Student: What surface does this nanobody cover on the DUF2314 domain-containing protein from Candidatus Magasanikbacteria?

Target: MSIPSFQNDHFELNDGEAIHQESPTTFYMPPIEARKNLKAGDLVKLIFRMKEKSSDEISVERMWVIVDRKEGEEYVGKLDNDPVGDVYLKAGDEVRFEPRHVIQIDKK

Starting binder: QVQLVESGGGLVQAGGSLRLSCAASGFTYAIDVMAWYRQAPGKEREWVAAIYTFDGRTKYADSVKGRFTISRDNAKNTVYLQMNSLKPEDTAVYYCYVYSPRQYWGQGTQVTVSA

Backbone model:
Amino acid sequence: MSIPSFQNDHFELNDGEAIHQESPTTFYMPPIEARKNLKAGDLVKLIFRMKEKSSDEISVERMWVIVDRKEGEEYVGKLDNDPVGDVYLKAGDEVRFEPRHVIQIDKK
Amino acid sequence: QVQLVESGGGLVQAGGSLRLSCAASGFTYAIDVMAWYRQAPGKEREWVAAIYTFDGRTKYADSVKGRFTISRDNAKNTVYLQMNSLKPEDTAVYYCYVYSPRQYWGQGTQVTVSA
């Protein structure tokens, strides 16, 4: 499994660092240190871009992923809820991501 | 603490209308999607409608499209479901739903549509 992309997958993730760079006062990111130091069981919000099953449209949803582990500089987690859109992803599907994709962290 | 409070359910004759409300409070993180689900006796809970808070985009299940309208009060975390042209098959407990950062469901409000 690799970082999802439309070349190989039915979904991909928006680069939150790139969005922040373009809109720094309106799109906030957790500090890079927090995003690099996630532990198993942490919840993170990612921006999913997903191909719809029955149209050429792209559904965009901000959804939470529960972190399973870190592999090198990447994380593997599981989507923690079903998307609302008519898409292939479902809760429990594995998602590989990097610190640049993380737009929010639930630390309790 | 997180609360989702539904209201507006009741008994109505076929062809009638009801408006459901769901007020969300106590959430730590921004709510990105607010949705309605329903569950009829003996059936699985099914998605009905959703509204995305960022751009106001709405989506509907085919069974309710054209009859139901979801909307949101921009000043509050409150979502509405306007249900028109109600049919007996719309009879169900209707649940408000938010994911932030976990699933949250309201207690549900009963809608009963008589023939």

Tutor: It covers strands and loops where the target's hydrophobic Trp64 and Val84 lie among charged residues, including Lys45, Glu61 and Asp106. All structures and outcomes here are computed predictions, not laboratory measurements. Numbering is sequential along each chain, and each design mutates the reference, the best binder so far.

Student: What does Y52N do in CDR2, where Tyr52 rests against and hydrogen-bonds to target Glu61?

Tutor: It outperforms the start in silico and becomes the reference. Asn52 only grazes target Val60 and Glu61, and binder Arg57 loses its hydrogen bond to the target backbone. These contacts don't explain the gain.

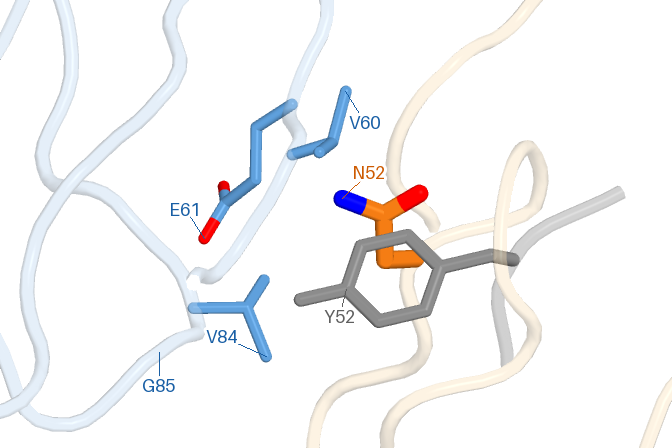
Y52N, with the old side chain gray, the new one orange, and target Val60, Glu61, Val84 and Gly85 blue. Each close-up shows one of several predicted models, with close polar atoms joined by dashes; the discussion ignores those that don't recur across predictions.

Student: And Y29F+Y99N? Tyr29 in CDR1 contacts target Trp64, Gln104 and Asp106; Tyr99 in CDR3 contacts target Trp64, Asp80 and Asn81.

Tutor: This design comes out far behind, with no reliable placement. Each tyrosine hydrogen-bonds to its aspartate partner, so losing those bonds or the ring at 99 may be responsible.

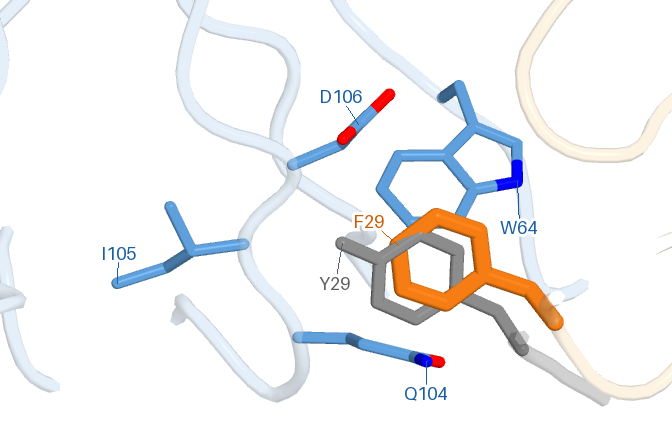
Y29F beside target Trp64, Gln104 and Asp106.

Student: What about A30E in CDR1? Ala30's backbone hydrogen-bonds to target Lys45.

Tutor: The prediction is essentially unchanged, so the reference stays. Despite their opposite charges, Glu30 merely brushes that lysine.

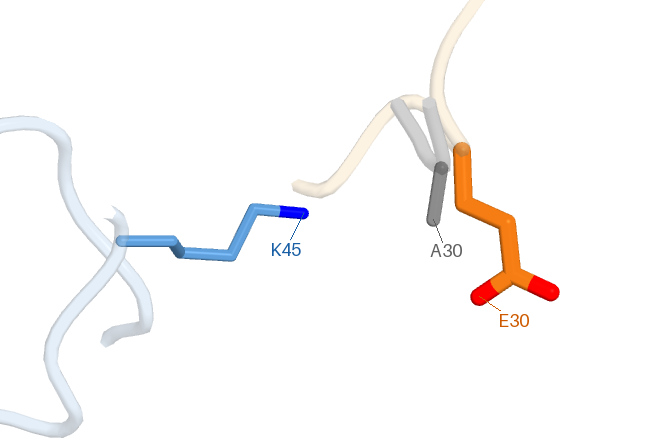
A30E beside target Lys45.

Student: Y99P+P101R replaces Tyr99 again, plus CDR3's Pro101, which sits against target Leu43, Trp64 and Asp106. What happens?

Tutor: The predicted effect is strongly negative, and the pose is uncertain. Proline at 99 removes the tyrosine's ring and hydroxyl and may distort the loop, though Arg101 could contribute.

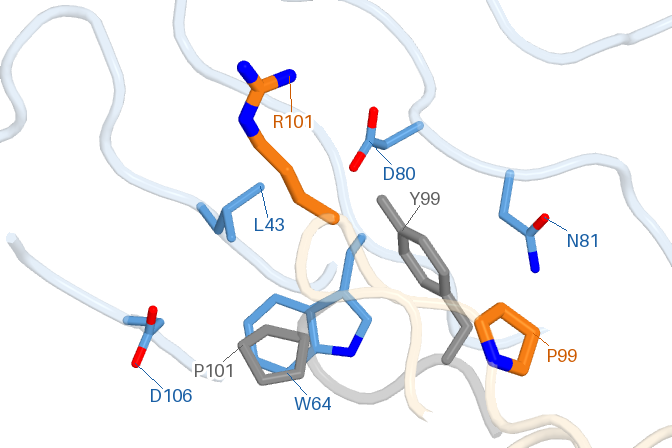
Y99P+P101R overlaid on the reference pose, near target Leu43, Trp64, Asp80, Asn81 and Asp106.

Student: How about Y29R+A30S, where the old residues hydrogen-bond to target Asp106 and Lys45, respectively?

Tutor: It underperforms badly in silico, without a dependable pose. Perhaps this reference needs Tyr29 against target Trp64, but that mutation isn't isolated.

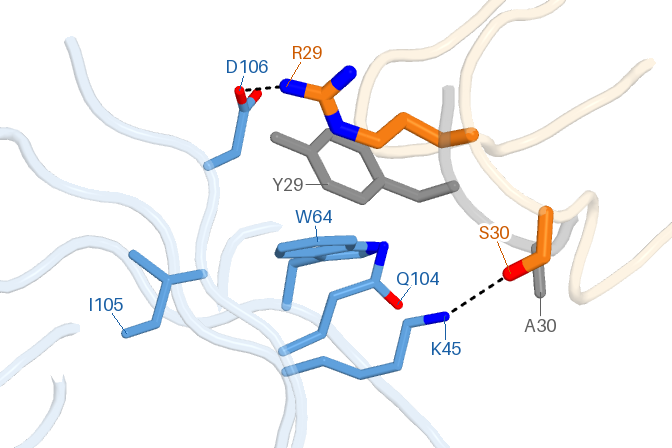
Y29R+A30S near target Lys45, Trp64 and Asp106.

Student: Ser100 in CDR3 only skims target Trp64. What does S100V do?

Tutor: It is far inferior by the score. Val100's backbone hydrogen-bonds to target Asn81, while binder Tyr99 loses its bond to target Asp80's backbone. The branched valine may reshape the loop unfavorably.

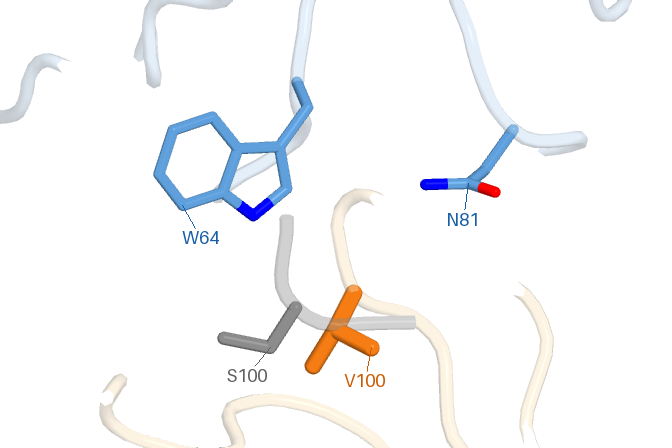
S100V beside target Trp64 and Asn81.

Student: And R57D+P101K? Arg57 in CDR2 lightly touches target Glu52 and residues 57 to 60, while Pro101 meets target Leu43, Trp64 and Asp106.

Tutor: The pair comes out ahead in the prediction, and both mutations join the reference. Asp57 has no lasting contact, but Lys101 lies against target Trp64 and forms a salt bridge with Asp106, plausibly outweighing repulsion from target Lys108.

The pose also shifts, complicating the credit. Binder Trp47, Asp62 and Tyr97 gain contacts with target Gly85, Ser54 and Val84, respectively, while binder Tyr29 leaves target Trp64 and Gln104.

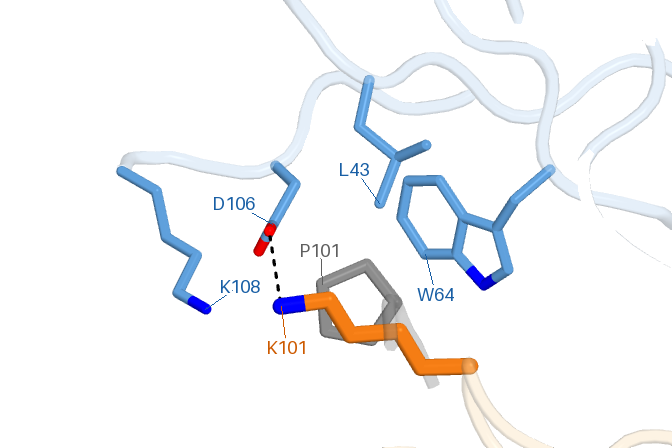
P101K among target Leu43, Trp64, Asp106 and Lys108.

Student: What of R102G+Q103E in CDR3? Arg102 grazes target Asn81, and Gln103 rests against it.

Tutor: That design falls far behind. Gly102 makes no stable contact, Glu103 still meets Asn81, and binder Asp62 loses its hydrogen bond to target Ser54. Glycine's flexibility or added negative charge near target Asp82 might be the cost.

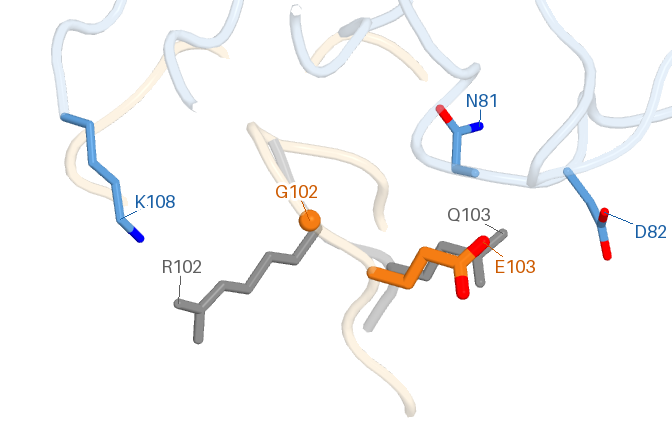
R102G+Q103E near target Asn81, Asp82 and Lys108.

Student: Tyr97 in CDR3 leans on target Val84. How does Y97G fare?

Tutor: It underperforms heavily in silico, and no trustworthy pose emerges. Removing the side chain probably uncovers that valine and loosens the base of the loop.

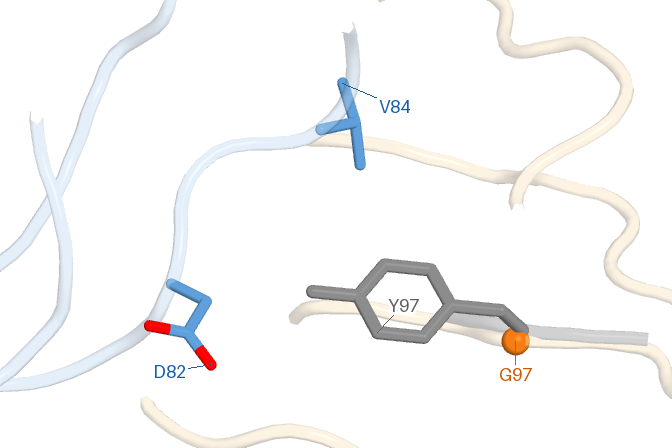
Y97G beside target Asp82 and Val84.

Student: And F54Q+Y97T, changing that same tyrosine plus CDR2's Phe54, which lies against target Arg62?

Tutor: The predicted effect is sharply negative, with the placement unresolved. Aromatic rings offer broad faces to arginine and valine, so either loss could matter.

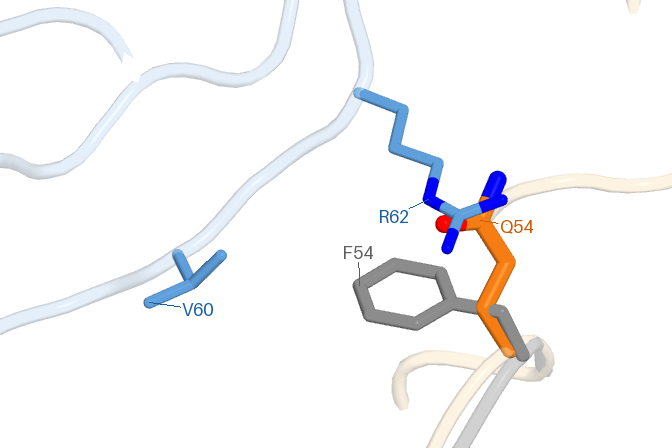
F54Q overlaid on the reference pose, near target Val60 and Arg62.

Student: What about Y29N+A30E? Tyr29 now touches and hydrogen-bonds to target Asp106 alone, and Ala30 has no consistent partner.

Tutor: This design is superior by the score and becomes the reference. Asn29 makes no persistent contact, while Glu30 forms a salt bridge with target Lys45. A30E was neutral earlier, so the shifted pose or the new neighbor may enable that bridge. Tyr29 may also matter less after leaving target Trp64.

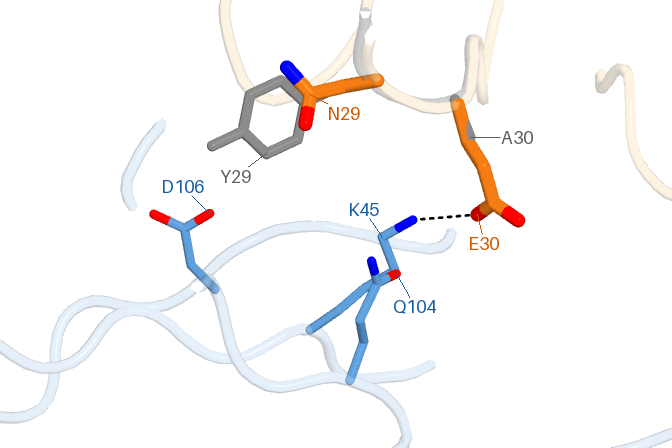
Y29N+A30E near target Lys45, Gln104 and Asp106.

Student: How does Y97I+Y99F do? Tyr97 covers target Val84; Tyr99 now contacts target Met63, Trp64 and Asn81, hydrogen-bonding to Trp64's backbone.

Tutor: It comes out far behind in the prediction. Ile97 loses steady contact, Phe99 moves to target Val84, and binder Gln103 leaves target Asn81, although binder Val33 reaches target Glu61. Hydrophobicity alone seems insufficient to replace these tyrosines.

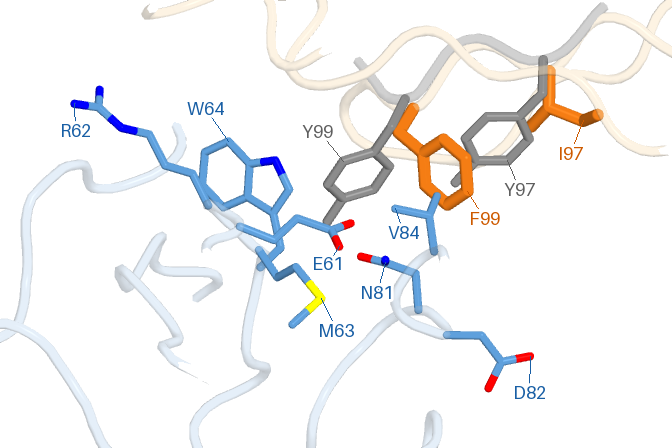
Y97I+Y99F near target Met63, Trp64, Asn81 and Val84.

Student: And V33W+N52M? Val33 in CDR1 touches target Val84, and Asn52 now hydrogen-bonds to target Val60's backbone.

Tutor: By the score, it is greatly inferior. Binder Trp33 and Trp47 contact that Val84 while binder Tyr97 leaves it, suggesting crowding. Met52 makes only glancing contacts, and binder Lys59 loses its salt bridge with target Glu61.

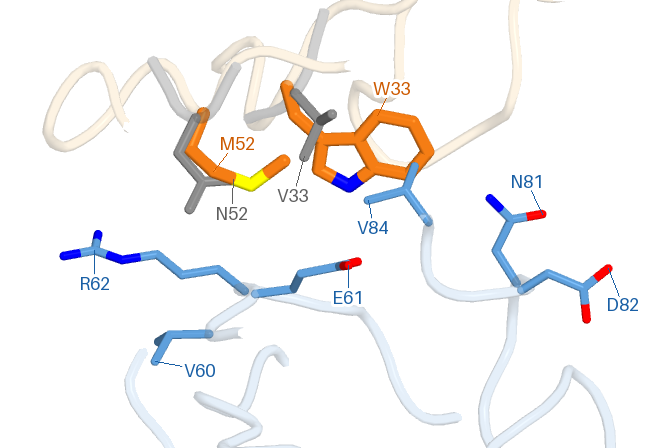
V33W+N52M near target Val60, Glu61 and Val84.

Student: N52R+K101A changes that same asparagine and Lys101, which contacts target Leu43, Trp64 and Asp106. What follows?

Tutor: A large negative predicted effect, with no convincing pose. Alanine cannot keep the salt bridge to Asp106, and arginine may be too long for position 52.

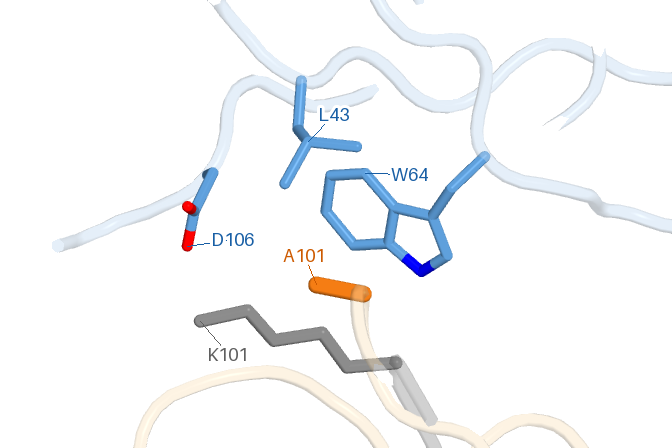
K101A beside target Leu43, Trp64 and Asp106.

Student: What does E30D do, given Glu30's salt bridge with target Lys45?

Tutor: It comes out about level, and the reference keeps Glu30. The shorter Asp30 scarcely reaches target Lys45 and Gln104, suggesting the bridge itself adds little.

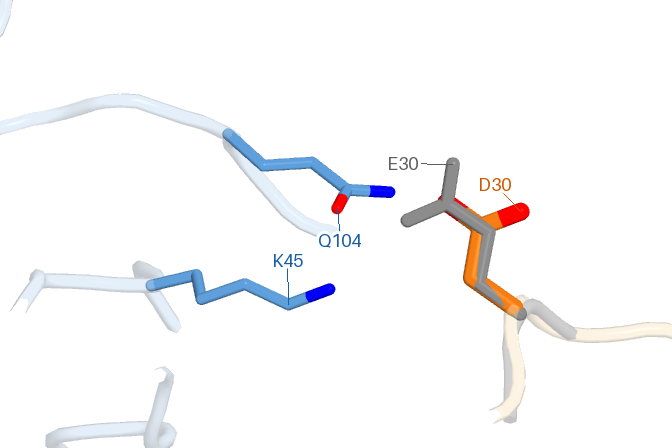
E30D beside target Lys45 and Gln104.

Student: And F54D+K101F, with Phe54 against target Arg62 and Lys101 paired with target Asp106?

Tutor: It underperforms severely in silico, leaving the binder's placement in doubt. Aspartate may not replace a ring against arginine despite its opposite charge, and phenylalanine cannot form a salt bridge.

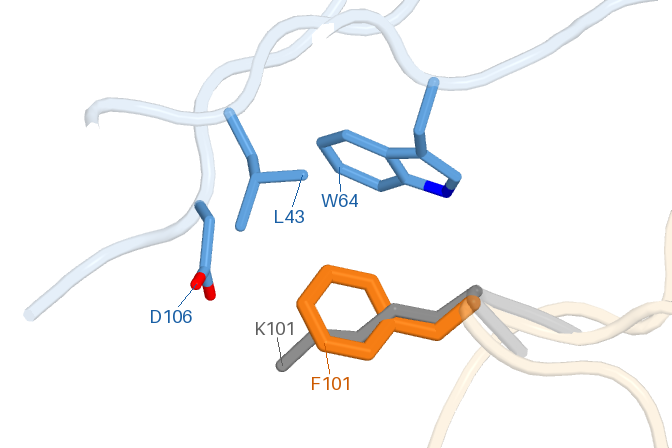
K101F beside target Leu43, Trp64 and Asp106.

Student: Which design is best overall?

Tutor: The one carrying Y29N+A30E+Y52N+R57D+P101K, which comes out far ahead of the start in the prediction.

Its sequence: QVQLVESGGGLVQAGGSLRLSCAASGFTNEIDVMAWYRQAPGKEREWVAAINTFDGDTKYADSVKGRFTISRDNAKNTVYLQMNSLKPEDTAVYYCYVYSKRQYWGQGTQVTVSA

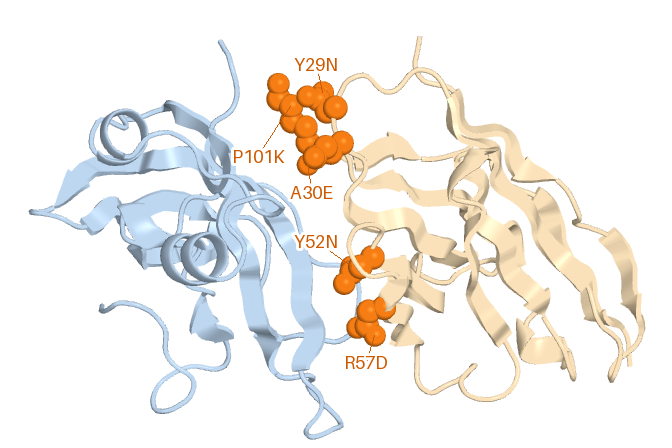
The final complex, with the target pale blue, the binder pale orange and the mutated side chains as orange spheres.

Student: So what does this target want from a binder?

Tutor: The predictions favor an aromatic center: binder Tyr97 on target Val84, Tyr99 along target Met63, Trp64 and Asn81, and Phe54 against target Arg62. Binder Val33, Tyr37 and Ala50 also surround that valine. Around this center, they favor a compact, polar Asn52 by the target's Val60 backbone, and complementary charges: binder Lys101 with target Asp106, Lys59 with target Glu61, and Asp32 and the more replaceable Glu30 with target Lys45.

They argue against glycine at binder position 97 and valine at 100. Less certainly, because those mutations come in pairs, they disfavor replacing Tyr99, Phe54 or Lys101, enlarging 33 and 52 together, and R102G+Q103E.